Side-chain swaps in a nanobody against a pentapeptide repeat protein

The surface covered by this nanobody was a patch of short strands and loops on a bacterial pentapeptide repeat protein. It was largely polar, with acidic side chains, a histidine and arginine alongside a few hydrophobic groups.

The target sequence was: MMTYFIDNYPEEEYRAQTFEQLTIQAEQITHKTLDECVFQECTFQETRFHGCRFLHCTFKHCDFQLISVKDCTFMNARFEDSRVIGVNWIEASWPARGLLNSLHFVRCVLNHSTFMGLPLKKATFQACLAKDVDFTEANLTQADCTNTDFSQSRFFHTNLTQADFSRARNYAIAAHLNTLKKTKFSLPDAMALLYSLDIMLNE

The starting nanobody was: QVQLVESGGGLVQAGGSLRLSCAASGITGPLFYMAWYRQDPGKQRALVARIYLDGAPRYDDSVKGRFTISRDNAKNTVHLQMNSLKPEDTAVYYCNALAWDSNDNYWGQGTQVTVSS

Co-folded model of the target and the binder:
């Protein structure tokens, strides 16, 4: 059953609230501050979040379809077991120096999203499906990218210093076009780093 | 071609039990959830129970404690154990599944459950 969020949640601020089983379609949700809130089993279809603040929030078993996050703030926002497909994260508000631990995705689908140019130091992209995701010019210093499938994702001028790609797969990272200082990888998938060098690998 | 095939519906006396089953074929990837919906004449389909890929279940309040949903991810099957059935549970029950990595949303053709007094 579809409902309007504003009809049931008219306040501007919510703290430590659990939102369960919401289905929101084609609504603009503006200027909400959600602090230590938990969203469980919610579906947001064509939902336009504008100027909202998500502080220490957890989203579990949620489905985000065609959402907008224009001018939203994310601080320690955690997405678990969720579909977060086609999100343009660039539209959100990001401080110039970046906040540490802004976004965490665990066991999520992030297909067709963009994080281009974003300050995502210590972000988490753990055990995700990240097909066709743009990380061009992102700062992923110390990010946890373990166990994630990066098929068709773009890494160009991306800072991967001390990022962890252990057990990640299907990535195409040109070593000379990205920053790889103490970046962790697993064999055999790390052989992909050599493909950008136009070399022949013999057994 | 994806197909969802329900079975296990039928006629049962109040207080009885039924077990609905649904098998999904033609699936090439994981399913975000599998679910059972019901439809009463002239109304929209309503969620009865849903089970996510990690096994976490969700129930409509009207069936909590009486119905149990389960799934087998290897076989892409979902079951609904319906205990303590009431005449109000009479409806057509539909199997539903949502793909993990796309917006593909699949529906079965439905199975009738009739609970007599």

Residues were numbered sequentially along each chain, without an antibody numbering scheme. Every structure, and every verdict on whether a swap strengthened, weakened or maintained binding, came from computation rather than measurement. Each step made one swap in the best design so far, called the reference.

1. D54S shortened an aspartate in the binder's CDR2 and removed its charge. D54 had rested against the target's H61 and hydrogen-bonded to it, close to the like-charged target residue D81. The variant ranked far lower than the starting design. It had no reliable placement on the target, so the contacts offered no explanation, and any relief of charge repulsion evidently did not pay off in this background.

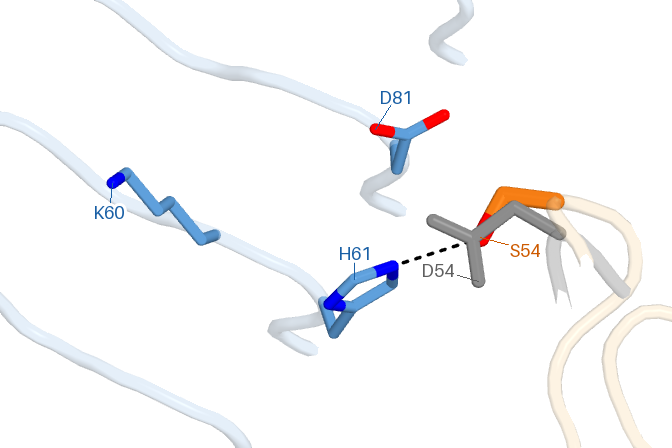
D54S is shown with the old side chain in gray, the new one in orange, and target residues K60, H61 and D81 in blue. In every panel, a dashed line is a polar contact in that particular model; the text follows the consensus of the predictions, so the two can differ.

2. N103E put an acid in CDR3, where asparagine had made a hydrogen bond to the target's R83. This swap was predicted to weaken binding and was dropped. The glutamate did form a salt bridge with R83, and it touched the target's Q65. Perhaps the ion pair did not repay the cost of stripping water from a charge and fixing a longer side chain in place.

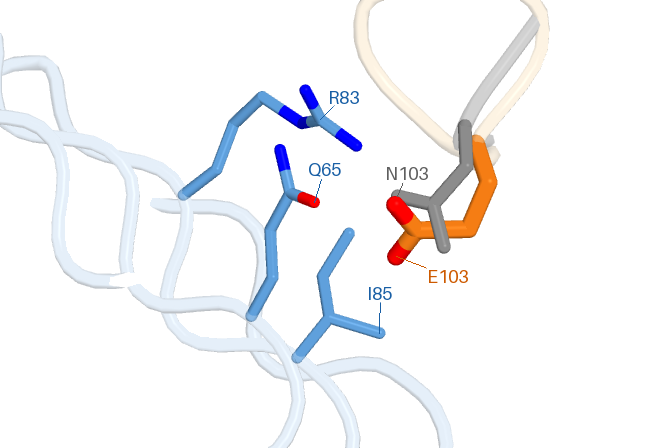
N103E appears beside target residues Q65, R83 and I85.

3. D101F replaced a CDR3 aspartate that had lain against the target's L129 with an aromatic ring. The result was expected to be a much weaker binder. No dependable complex emerged. Phenylalanine beside leucine is reasonable chemistry, but the loop may have needed a small or polar residue here to hold its shape.

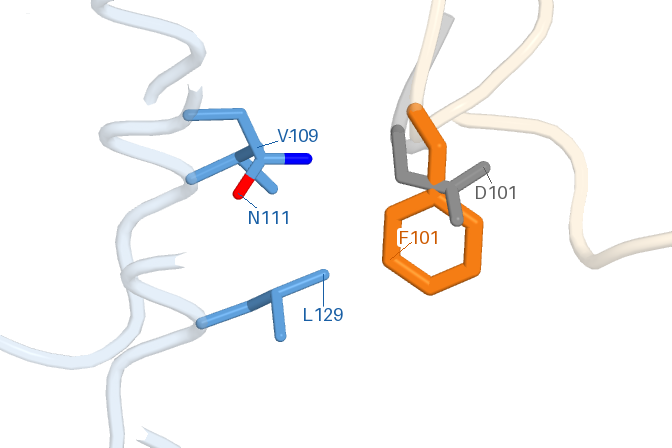
D101F is drawn with the target's V109, N111 and L129.

4. Y52H exchanged one ring for another in CDR2, where tyrosine had leaned on the target's E41 and H61. It ranked far below the reference. The variant's position on the target was uncertain, though a plausible reading was that the smaller, more polar ring covered those residues too poorly.

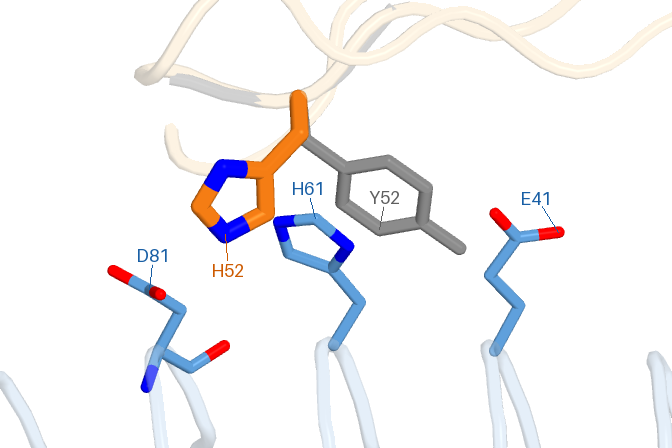
Y52H is laid onto the earlier design's pose, near target residues E41, H61 and D81.

5. Y52W put tryptophan in place of the same tyrosine, against the target's E41 and H61. The swap was predicted to strengthen binding, and this design became the reference. W52 kept the same partners, while the binder's F32 gained contact with the target's S82. The broad indole probably covered the patch more fully and may have adjusted how the neighbouring CDR1 sat.

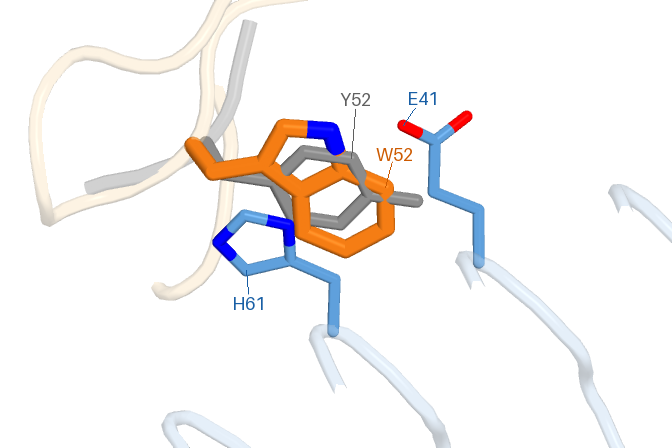
Y52W is seen with E41 and H61 of the target.

6. W100L traded a CDR3 tryptophan for a smaller, aliphatic side chain. W100 had touched the target's R83, R107, C108 and V109, with a backbone hydrogen bond to R83. The variant ranked higher, and the reference now carried both Y52W and W100L. Leucine retained the backbone bond but nestled only against V109. Elsewhere, the binder's N103 reached the target's Q65, and the binder's D101 left the target's L129. A compact hydrophobic group may have let the loop settle more comfortably, even though it touched less of the target.

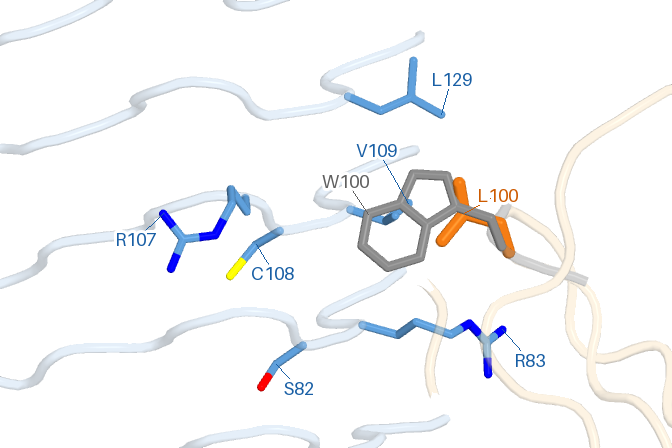
W100L is shown among target residues S82, R83, R107, C108, V109 and L129.

7. D54S was now made in the updated reference, where the aspartate still touched and hydrogen-bonded to the target's H61, near the target's D81. Predicted binding was essentially unchanged, and the reference kept D54. Serine preserved the hydrogen bond, losing both the packing and the like-charge pairing, effects that may have cancelled. The contrast with step 1 suggested that tolerance for this swap depended on the rest of the interface.

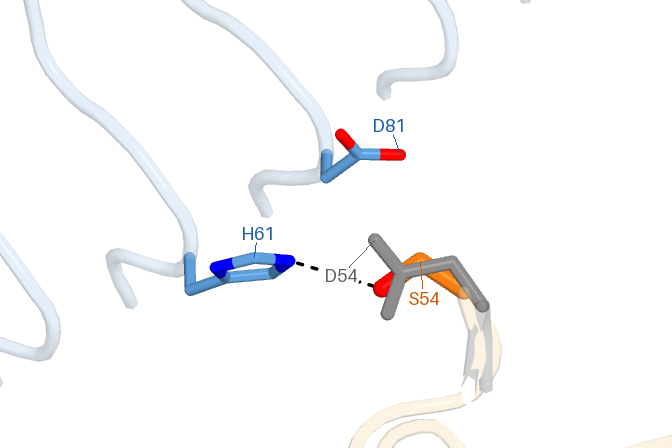
D54S appears next to the target's H61 and D81.

8. F32E introduced a negative charge in CDR1, where phenylalanine had lain across the target's H61, S82 and R83. This was expected to hurt binding badly. No trustworthy arrangement of the two proteins was found. Glutamate could in principle pair with R83, but it probably could not replace the broad, flat face of the ring.

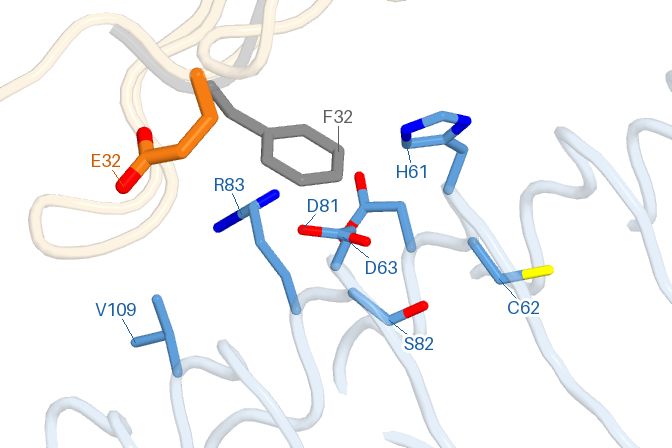
F32E is overlaid on the earlier design's pose, with target residues including H61, D63, D81, S82 and R83.

9. L98F enlarged a CDR3 leucine that had rested on the target's R83. The design ranked far lower. Its binding geometry was unresolved, but since both residues are hydrophobic, shape was the likelier problem: a rigid ring may not have fitted where the branched chain did.

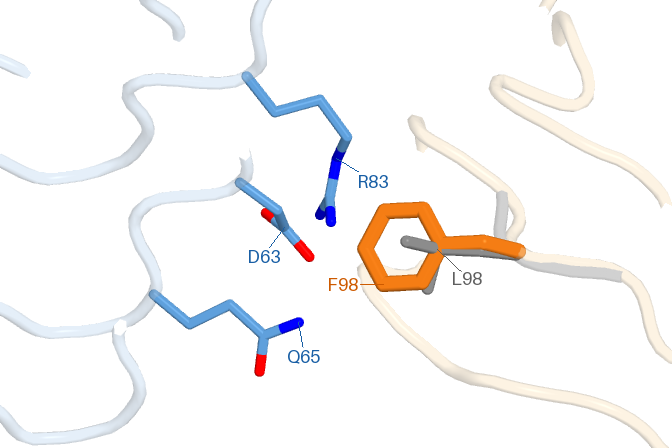
L98F is placed on the earlier design's pose beside the target's D63, Q65 and R83.

10. F32L substituted an aliphatic side chain for the CDR1 ring that touched the target's H61, S82 and R83. A much weaker binder was predicted, with no convincing fit to the target. Taken with F32E, this suggested that hydrophobicity alone was insufficient. Histidine and arginine both have flat groups that can stack against an aromatic face, which leucine lacks.

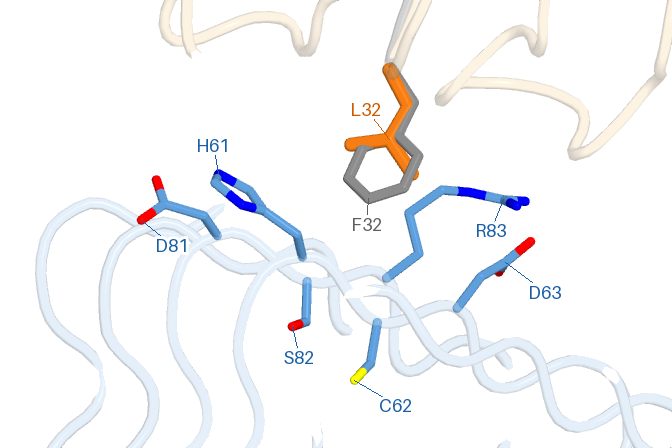
F32L is superimposed on the earlier design's pose, among target residues including H61, S82 and R83.

11. R58L removed a positive charge from CDR2. In the reference, R58 formed salt bridges with the target's E20 and E41 and lay against its Q21 and E41. The swap was predicted to weaken binding greatly. New contacts could not be assigned reliably, but leucine would presumably have left that acidic patch without a countercharge.

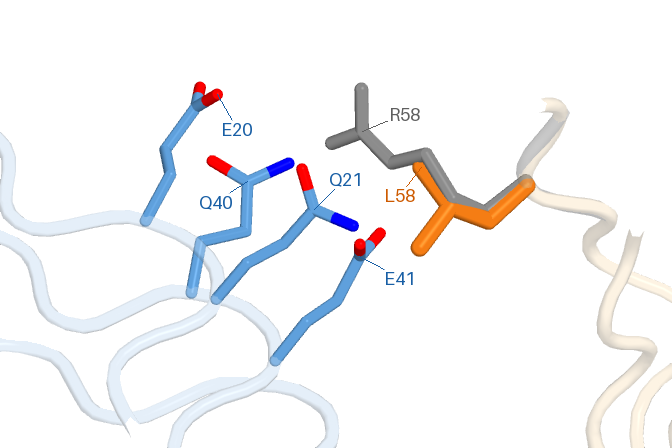
R58L is laid onto the earlier design's pose, with target residues E20, Q21, Q40 and E41.

12. S102G removed the side chain of a CDR3 serine that had made a backbone hydrogen bond to the target's R83. It ranked about level with the reference and was not carried forward. Glycine kept that bond, which probably explained why the side chain was dispensable. The binder's D101 gained a hydrogen bond to the target's N111, while the binder's N103 lost its hold on the target's Q65 and R83, apparently an even trade.

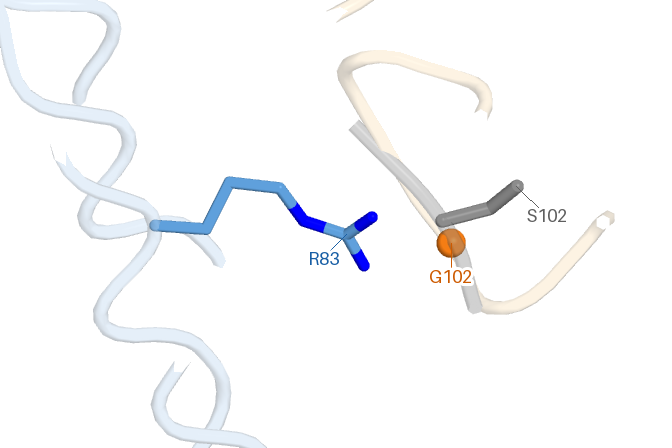
S102G is drawn with the target's R83.

13. W52K set a flexible, positively charged chain in place of the CDR2 indole that covered the target's E41 and H61. The variant was expected to be a far weaker binder. It could not be placed with any certainty. Any attraction to E41 seemed a poor substitute for a large ring.

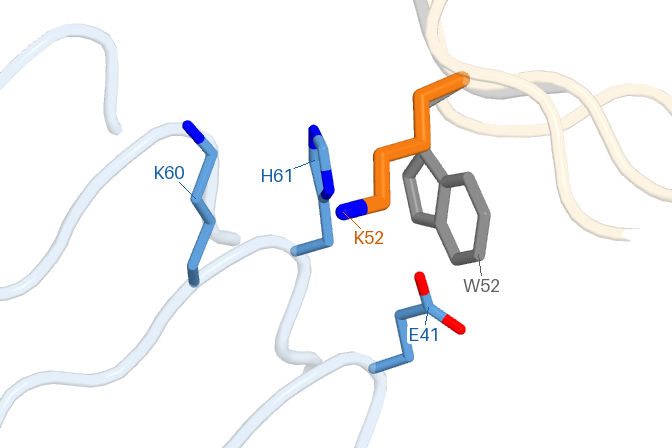
W52K is overlaid on the earlier design's pose near the target's E41, K60 and H61.

14. D54K reversed the charge of the CDR2 aspartate that hydrogen-bonded to the target's H61 and sat near its D81. This design fell far down the ranking, and no credible bound structure was obtained. Although lysine might have paired with D81, the tolerance of serine in this same background hinted that the position suited a short hydrogen-bonding group.

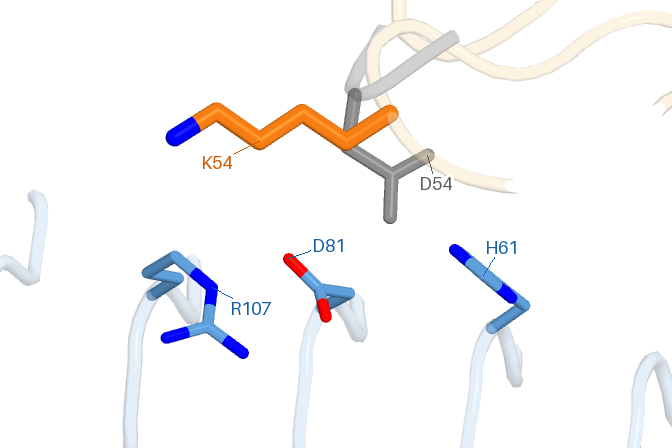
D54K is shown with target residues H61, D81 and R107.

15. F32W expanded the CDR1 ring lying on the target's H61, S82 and R83. It was expected neither to help nor to hurt appreciably, so F32 stayed. Tryptophan kept those partners and also reached the target's C62 and D63. In exchange, the binder's D54 no longer rested on H61, its L98 drew away from R83, and its L100 lost the backbone bond to R83. The larger ring seemed to gain its extra surface at its neighbours' expense.

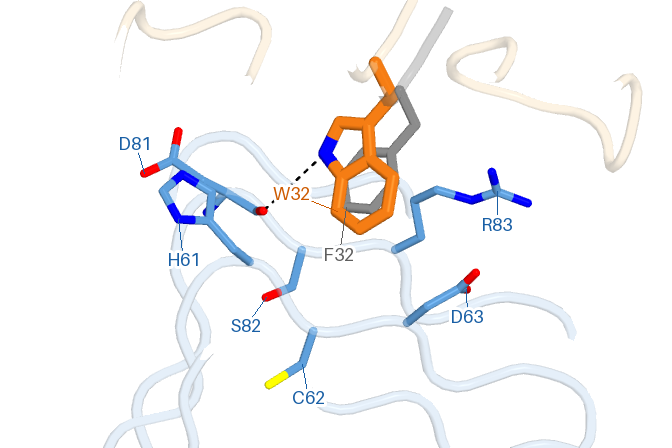
F32W appears among the target's H61, C62, D63, D81, S82 and R83.

16. W52S put a small hydroxyl-bearing residue where the CDR2 tryptophan had met the target's E41 and H61. Binding was predicted to weaken sharply. The modelled complex was too uncertain to read, but serine probably left the patch uncovered, consistent with histidine and lysine also faring poorly here.

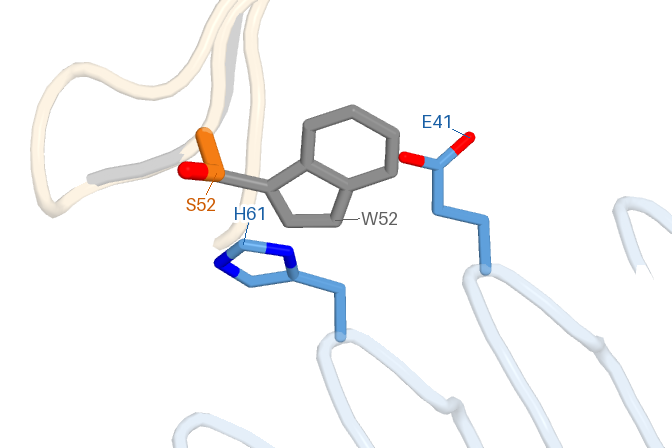
W52S is superimposed on the earlier design's pose, beside target residues E41 and H61.

17. L98K placed a positive charge at the CDR3 position where leucine touched the target's R83. It ranked far lower than the reference and had no well-defined binding mode. Repulsion from R83 may have contributed, although the result with phenylalanine suggested that both leucine's shape and its neutrality mattered.

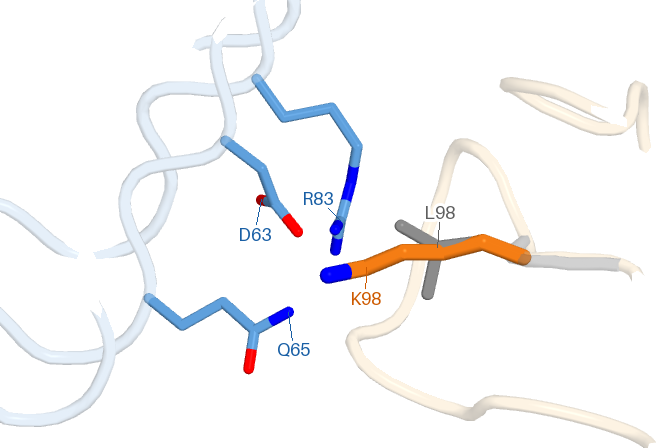
L98K is set on the earlier design's pose with the target's D63, Q65 and R83.

The best design overall was the one from step 6, carrying Y52W and W100L. It ranked far higher than the start, and its interface was predicted with moderate confidence.

Its sequence was: QVQLVESGGGLVQAGGSLRLSCAASGITGPLFYMAWYRQDPGKQRALVARIWLDGAPRYDDSVKGRFTISRDNAKNTVHLQMNSLKPEDTAVYYCNALALDSNDNYWGQGTQVTVSS

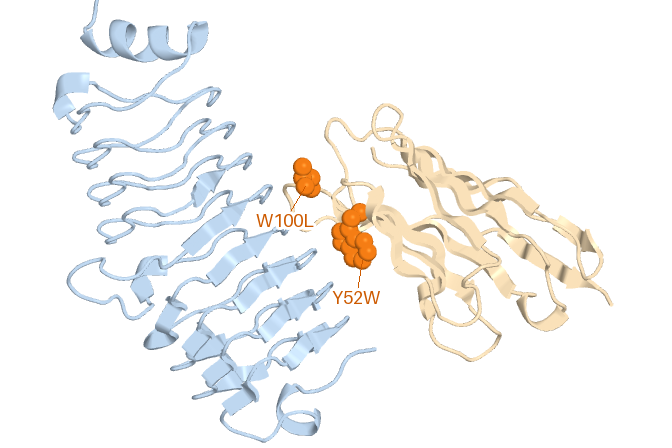
The whole final complex is shown with the target in pale blue, the binder in pale orange, and the side chains changed by Y52W and W100L as orange spheres.

What the predictions favored was aromatic cover around the target's H61, several partners for its R83, and a positive charge at its E20 and E41. On the binder, that meant a large ring at 52, with tryptophan preferred to tyrosine, phenylalanine or tryptophan at 32, and arginine at 58. In CDR3, they favored leucine at 98 against the target's R83, leucine over tryptophan at 100 against the target's V109, and asparagine over glutamate at 103. Binder positions 100 and 102 made backbone hydrogen bonds to R83, with serine or glycine serving at 102. Position 54 suited a short polar residue, though serine matched aspartate only once Y52W and W100L were both present.

The predictions argued against giving up the aromatic ring at binder position 32, the large ring at 52 or the arginine at 58, and against phenylalanine at 98 or 101. They also disfavored lysine at 98, beside the target's R83, and new charges at binder positions 32, 52, 54 and 103, even though each had an opposite charge nearby on the target.